Engineer: The target is a ubiquitin-like domain-containing protein from Tulasnella calospora MUT 4182.

Target sequence: MSDFKLIVTDKLGRQVTVTANPSTTVDQLKELVADKTGLSGPEIILGKKNTYVIYSNGTATLSNYKIDERTPLFMRQ

Starting antibody Fv, numbered sequentially along each chain: VH: DVHLQESGPGLVKPSQSLSLTCYVTGYSITSSNAWTWIRQFPGNKLEWMGYIWSSGRAYYNPSLKNRISITRDTSKNQFFLKLNSVTAEDTASYYCAAIILINYILKYYWGQGTTLTVSS VL: QIVLTQSPAIMSASPGEKVTLTCSASSTIEYLIRYWYQQKPGSSPKLWIYSTSKLASGVPARFSGSGSGTSYSLTISSLEAEDGASYFCHQTRKQTGTFGGGTKLEIK

Predicted complex (target, then binder):
């Protein structure tokens, strides 16, 4: 499985880029975002940008949610 | 329902290590959460000590960094605090706590606390 | 390290009065103070306010939270005798945590 980049946007339109792969879990993705932003990782809520979809299962992989390099991500707290 | 309960020796001698266990029921500690230790001193001041996250990575209060270790045993659904080289200033009530995402809502759980006294 | 300052350490007020508790931060991070806890003697702290302004489950509507930047407050619009407790502000940014020193609210 190849690594790919994901773009995560917050409520203020600020973006962070993280490197992940299909086996990365939602929790691991939160940890990557937290490391770059200083946010509290456990308090991050990830979703699909411009939708109501929330990735609430922390142990699910990106492939389980069909997240790939083209999936725009949104975060809030 | 999620429940956290601290257990420890109650009394530790100066210069020794204190060790506490948090027993977790109703939720797996391998899930995405910060498994946290907090203490409260005589006089009611609260101090965040640190947490261990689902990845197994621990994050510590810088003032404790050289003395503290937070670990877990996922097979027992428990997480632990070890604080080395204790003094009377470490006498406090110790709490375990967790931030848990349930049904899209972050919820906060605290144990009842356990008092630990450092005395000869 | 981020320092949270609550002053005064002790405050007295009568039932029916409006009470405002304050928390000052050493950092300008927006919405840094996300949590307030209430604690009564003999009990563990209870989450009272989260997300700076949202009430935790079971918290009476007379409570409110506000603030941004370095200045945050918890307000009780009309004090009740049962509100006598210690109140602590709390932040979790930079993968660390700190609490304010607390304000003990005493009922006259």
């Amino acid at each position: 499985m190849s690594d790919f980049k994901l773009i995560v946007t917050d409520k203020l339109g600020r973006q962070v880029t993280v490197t992940a792969n299909p086996s990365t879990t939602v929790d691991q993705l939160k940890e990557l975002v937290a490391d770059k932003t200083g946010l509290s990782g456990p308090e991050i809520i990830l979703g699909k940008k411009n939708t109501y979809v929330i990735y609430s299962n922390g142990t699910a992989t990106l492939s389980n949610y069909k997240i790939d390099e083209r999936t725009p991500l949104f975060m809030r707290q | 329902d999620v429940h956290l309960q601290e257990s420890g020796p109650g009394l530790v001698k100066p210069s020794q290590s204190l060790s506490l266990t948090c027993y977790v029921t109703g939720y797996s500690i391998t899930s995405s959460n910060a498994w946290t230790w907090i203490r409260q001193f005589p006089g009611n001041k609260l101090e965040w000590m640190g947490y261990i996250w689902s990845s197994g990575r621990a994050y510590y209060n810088p003032s404790l960094k050289n003395r503290i270790s937070i670990t877990r045993d996922t097979s027992k659904n428990q997480f632990f605090l070890k604080l080395n080289s204790v003094t009377a200033e470490d006498t406090a009530s110790y709490y375990c706590a967790a931030i848990i995402l349930i049904n899209y809502i972050l919820k906060y759980y605290w144990g009842q606390g356990t008092t630990l006294t450092v005395s000869s | 390290q981020i320092v949270l300052t609550q002053s005064p350490a002790i405050m007295s007020a009568s039932p029916g009065e409006k009470v405002t508790l304050t928390c000052s931060a050493s950092s300008t991070i927006e919405y840094l103070i996300r949590y307030w806890y209430q604690q009564k003697p003999g009990s563990s702290p209870k989450l009272w306010i989260y997300s700076t302004s949202k009430l935790a489950s079971g918290v009476p509507a007379r409570f409110s939270g506000s603030g941004s930047g370095t200045s945050y407050s918890l307000t009780i619009s009309s004090l009740e005798a049962e509100d006598g407790a210690s109140y602590f502000c709390h932040q979790t940014r930079k993968q660390t945590g700190t609490f304010g020193g607390g304000t003990k609210l005493e009922i006259k």

Analyst: All structures and binding changes here are computed predictions, not laboratory measurements.

Engineer: The first design combines VH S32Y, VH L101N and VL R34Y. What do they replace?

Analyst: VH S32 hydrogen-bonds to target D27, VH L101 has no stable contact, and VL R34 forms a salt bridge with target E43 and rests against Q77. Predicted binding is much weaker. The mutant cannot be placed reliably, so the cause is unclear, though losing those polar contacts may contribute.

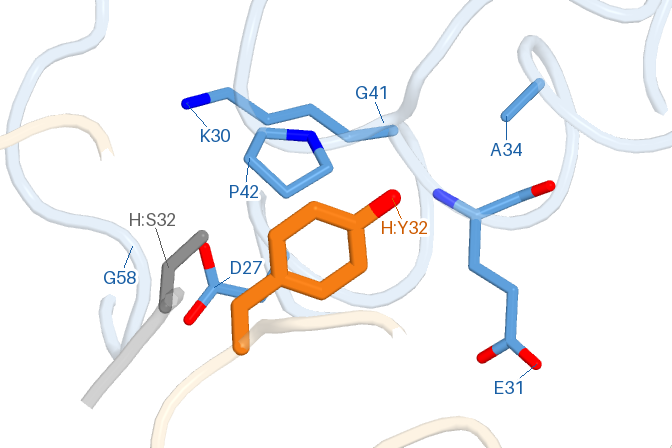
VH S32Y near target D27, K30 and E31, with the old side chain gray, the new one orange and target residues blue. In every panel, a dashed line is a polar contact in that particular model; the discussion ignores those that don't recur across predictions.

Engineer: What about VL T92S, in CDR-L3?

Analyst: The threonine hydrogen-bonds to target E43. Predicted binding is essentially unchanged. Serine keeps that bond, suggesting the methyl group is dispensable. The starting design remains the running best.

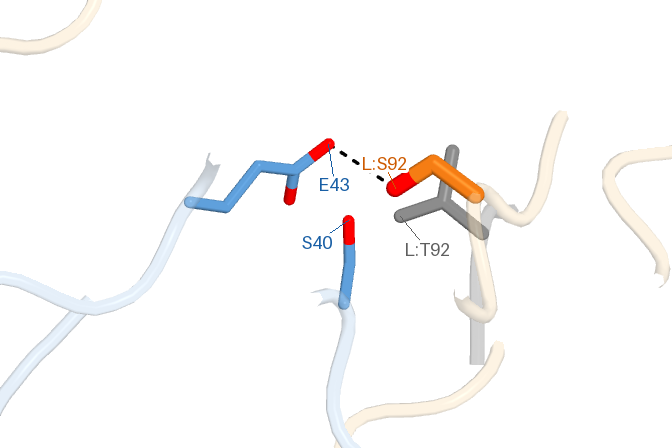
VL T92S beside target S40 and E43.

Engineer: And VH R57K, in CDR-H2?

Analyst: The arginine only grazes target E31. The modelled interaction stays about level. Lysine preserves the charge and forms a salt bridge with E31, without evident benefit, so it is not kept.

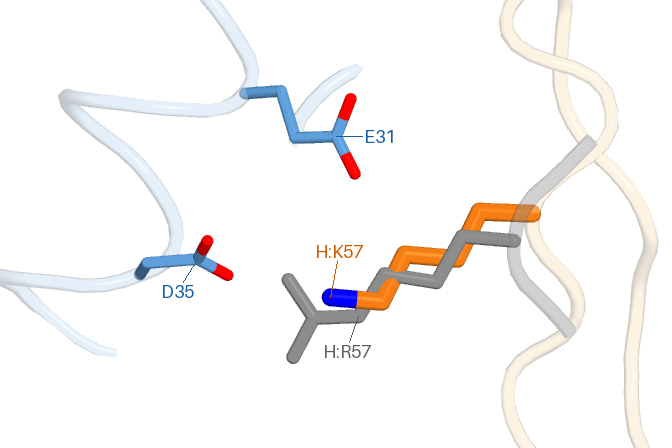
VH R57K near target E31 and D35.

Engineer: How do VH I105Y, VL Q95E and VL G97Y fare together?

Analyst: Of the old residues, only VL Q95 has a steady contact, a hydrogen bond to target D35. This design is predicted to bind better and becomes the running best. VL Y97 lies against target S40 and hydrogen-bonds to it, while VH Y105 and VL E95 make no lasting contact. Elsewhere, VH Y104 gains a backbone hydrogen bond with target R76. Filling the space beside glycine plausibly helps, but no mutation can be credited alone.

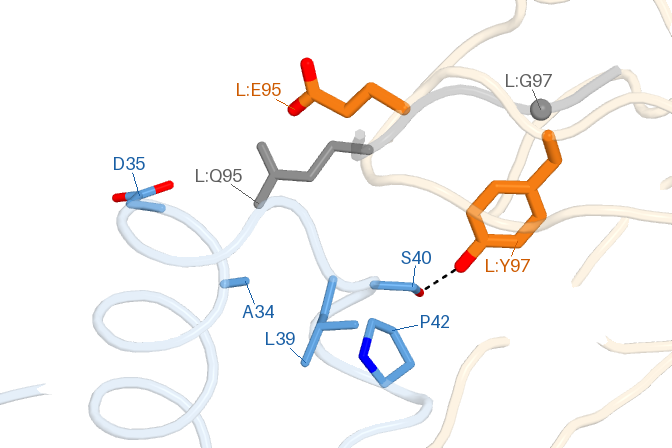
VL G97Y and Q95E with target D35, L39, S40 and P42.

Engineer: Next are VH Y51I, Y104H and L106V.

Analyst: VH Y51 sits against target P42, VH Y104 contacts target I54 and R76, and VH L106 touches target E43 and I45. The set is predicted to destabilize the complex greatly. The isoleucine scarcely reaches P42, the histidine keeps I54 but loses the R76 bond, and the valine retains leucine's partners. Aromatic rings stack well on proline, so losing VH Y51 is one suspect.

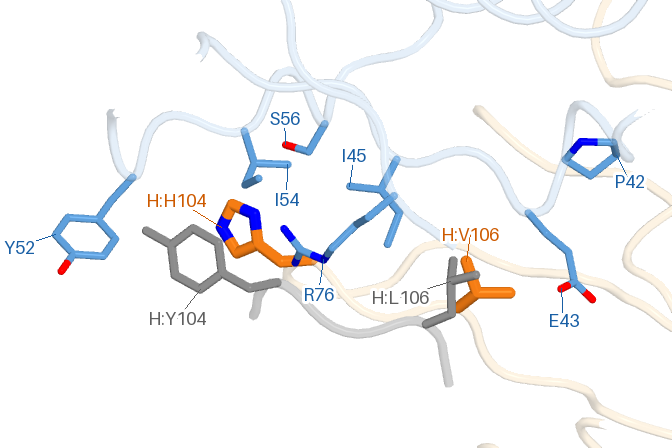
VH Y104H and L106V among target E43, I45, I54 and R76.

Engineer: What if VH L106N is made alone?

Analyst: That CDR-H3 leucine leans on target E43 and I45. The modelled interaction gets stronger, making this the running best. Asparagine still touches I45 and adds a hydrogen bond to the E43 backbone, probably satisfying a polar group that leucine cannot. VH S54 also switches its hydrogen bond from target D27 to E31.

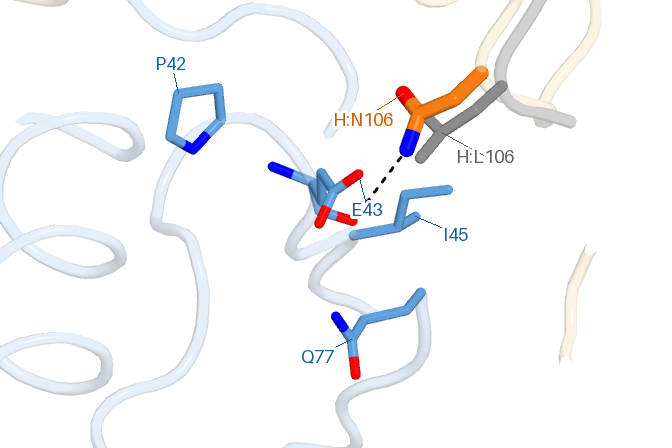
VH L106N beside target P42, E43, I45 and Q77.

Engineer: What comes of VH S31N, VH I100V and VL R93T?

Analyst: VH S31 brushes target D27 and T59, VH I100 has no regular partner, and VL R93 hydrogen-bonds to the backbone of target T37 and G38. Predicted binding is weaker. Neither new VH residue holds a contact, and the threonine only skims the target's G38 to S40 loop. The arginine's bonds disappear, but this design cannot show whether that is the cause.

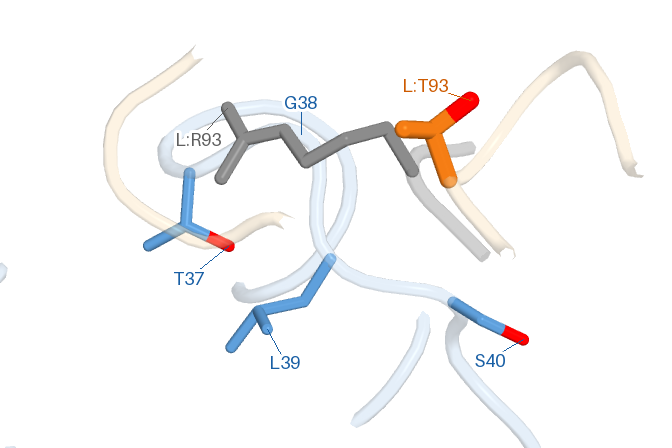
VL R93T along target T37, G38, L39 and S40.

Engineer: How about VH N33R, in CDR-H1?

Analyst: The asparagine makes no consistent target contact. The mutation is predicted to weaken binding. Arginine finds no partner either, while VH I99 loses touch with target E43 and VH N106 with target I45. The larger side chain may disturb CDR-H3 indirectly.

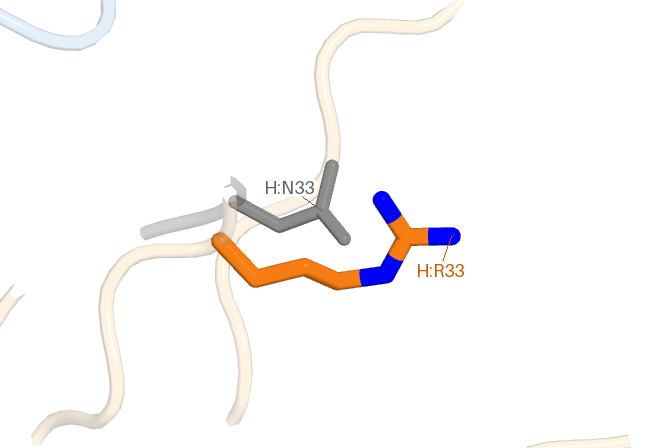
VH N33R, with no target residue close enough to draw.

Engineer: Take VH S32T, L101H and N106F together.

Analyst: VH S32 bonds to target D27, VH L101 now nestles against target I45 and S56, and VH N106 holds the target's E43 backbone. The design is predicted to bind far worse. Threonine keeps the D27 bond and adds one to the target's G58 backbone, and histidine bonds to the P42 backbone. Phenylalanine touches target E43 and Q77, but its ring cannot replace asparagine's hydrogen bond. That loss may contribute, though the mutations are not separated.

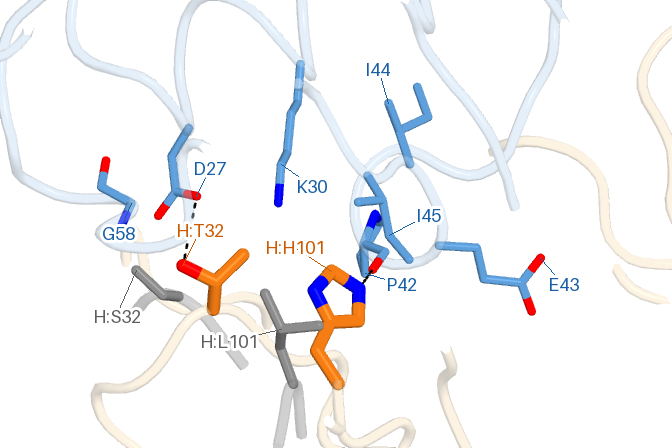
VH S32T and L101H with target D27, P42, I45 and G58.

Engineer: And VL R93T by itself?

Analyst: Again it removes the arginine bonded to target T37 and G38. Predicted binding hardly moves, and the running best stands. Threonine makes only glancing contact, so those bonds seem expendable. The earlier loss therefore probably involved VH S31N or I100V, alone or in combination.

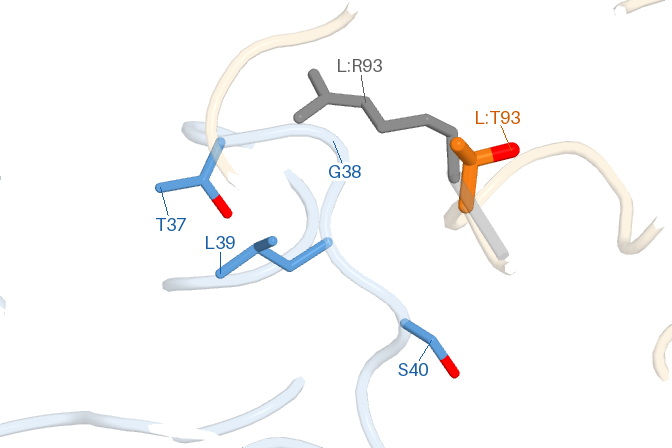
VL R93T near target T37, G38, L39 and S40.

Engineer: What does VH S55T do?

Analyst: This CDR-H2 serine has no firm target contact. The modelled interaction gets weaker. Threonine just reaches target D27, and neighboring VH S54 trades target E31 for D27. That swap is a doubtful explanation, since VH R57 and Y59 both gain bonds to E31.

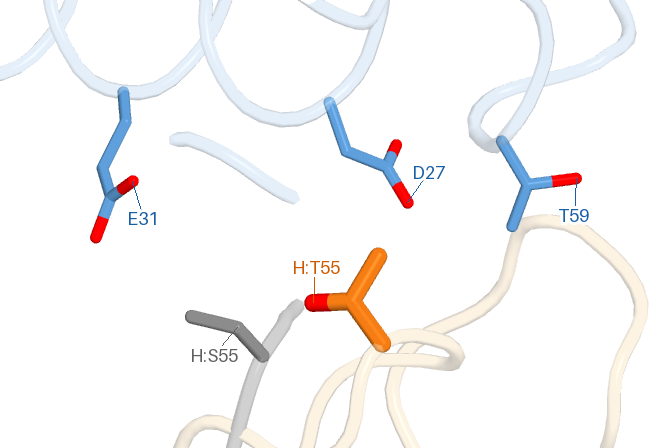
VH S55T near target D27, E31 and T59.

Engineer: Now consider VH Y51V, VH Y104I and VL T92Y.

Analyst: The VH tyrosines cover target P42 and I54, and VL T92 hydrogen-bonds to target E43. Predicted binding is far weaker. The pose shifts: valine loses P42, isoleucine keeps only the backbone bond with target R76, and the new tyrosine meets target L39 and S40 instead of E43. Both designs replacing these VH tyrosines suffer badly, suggesting at least one ring matters.

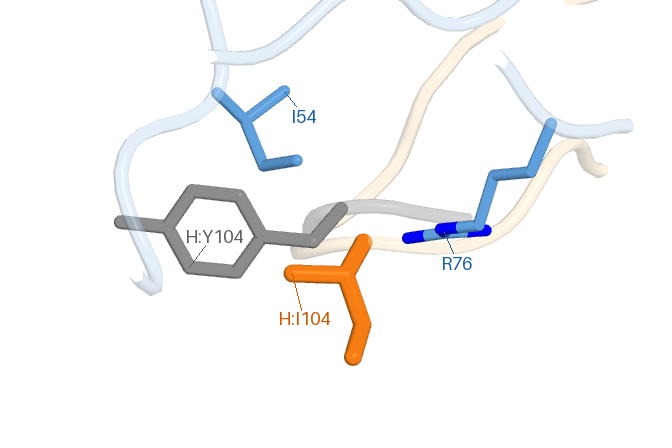
VH Y104I beside target I54 and R76.

Engineer: What happens with VH R57E?

Analyst: In the running best, this arginine has no persistent contact. The mutation is predicted to destabilize the complex severely, and no dependable pose emerges. Glutamate would sit near target E31 and D35, so charge repulsion is a likely reason, consistent with lysine being tolerated.

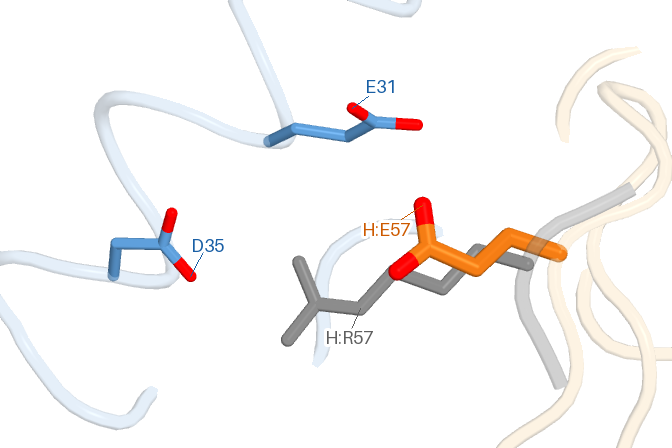
VH R57E laid onto the earlier design's pose, near target E31 and D35.

Engineer: And VL R34H, in CDR-L1?

Analyst: Here the arginine rests against target Q77. The design is predicted to bind worse. Histidine holds no contact, perhaps because it is shorter, and being mostly neutral it also offers less to nearby target E43.

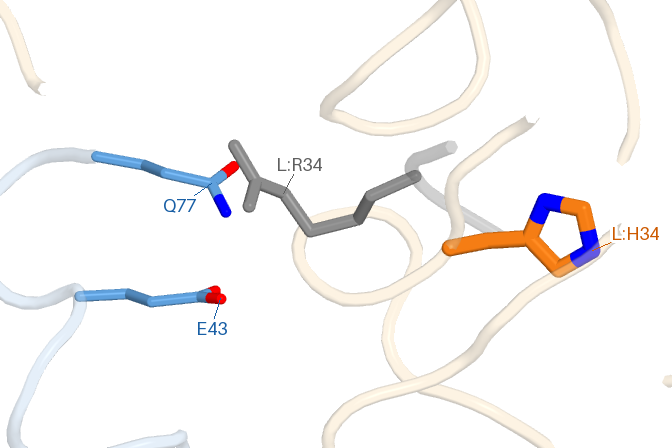
VL R34H near target E43 and Q77.

Engineer: What about VH A34V, VH Y105H and VL Y97F?

Analyst: VH A34 touches target P42, VH Y105 lightly meets target I45 and R76, and VL Y97 hydrogen-bonds to target S40. Together they are predicted to weaken binding. Valine and histidine keep similar contacts, but phenylalanine loses the S40 bond. The missing hydroxyl is a plausible cause, though it is not tested alone.

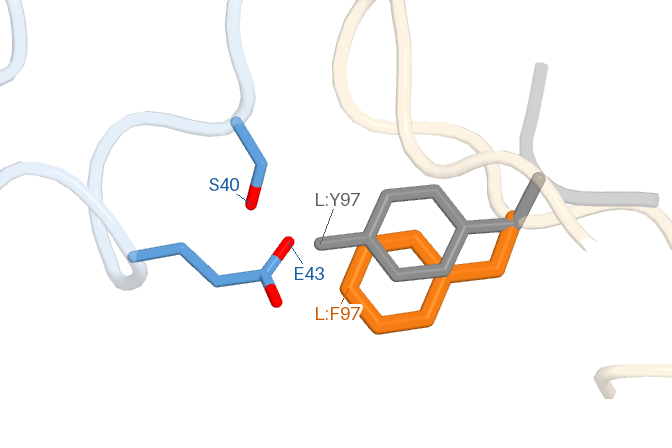
VL Y97F beside target S40 and E43.

Engineer: Which design is best overall?

Analyst: The one carrying VH I105Y, VH L106N, VL Q95E and VL G97Y. Its predicted binding is much stronger than the starting design's, with moderate confidence in the modelled interface.

Its sequences: VH: DVHLQESGPGLVKPSQSLSLTCYVTGYSITSSNAWTWIRQFPGNKLEWMGYIWSSGRAYYNPSLKNRISITRDTSKNQFFLKLNSVTAEDTASYYCAAIILINYYNKYYWGQGTTLTVSS VL: QIVLTQSPAIMSASPGEKVTLTCSASSTIEYLIRYWYQQKPGSSPKLWIYSTSKLASGVPARFSGSGSGTSYSLTISSLEAEDGASYFCHQTRKETYTFGGGTKLEIK

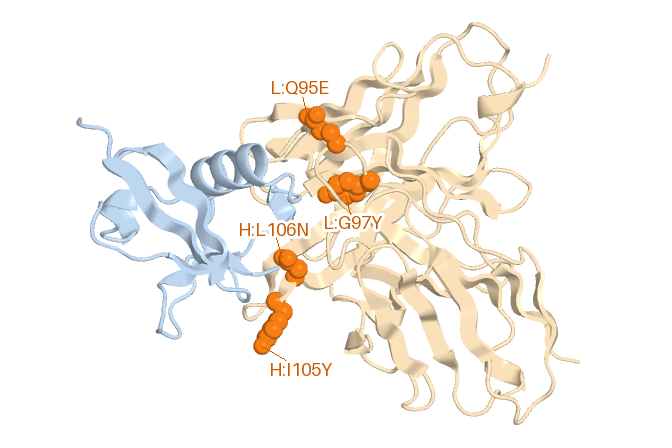
The whole final complex, with the target pale blue, the binder pale orange and side chains that differ from the start as orange spheres.

Engineer: So what does this target want from a binder?

Analyst: The predictions favor hydrogen-bond donors around target E43: asparagine at VH 106 for its backbone, alongside VH Y108, VL Y35 and a small hydroxyl residue at VL 92. They favor a long, positive side chain at VL 34, and arginine or lysine at VH 57 near the acidic helix. On evidence from combined mutations, they also favor tyrosine at VL 97 for target S40, and at VH 51 and 104 for target P42 and I54. VH W53 and VL K94 contact that helix too, but are untested, while VL 93 tolerates threonine.

The predictions argue against glutamate at VH 57, arginine at VH 33, threonine at VH 55, histidine at VL 34, and replacing VH Y51 and Y104 together with smaller residues.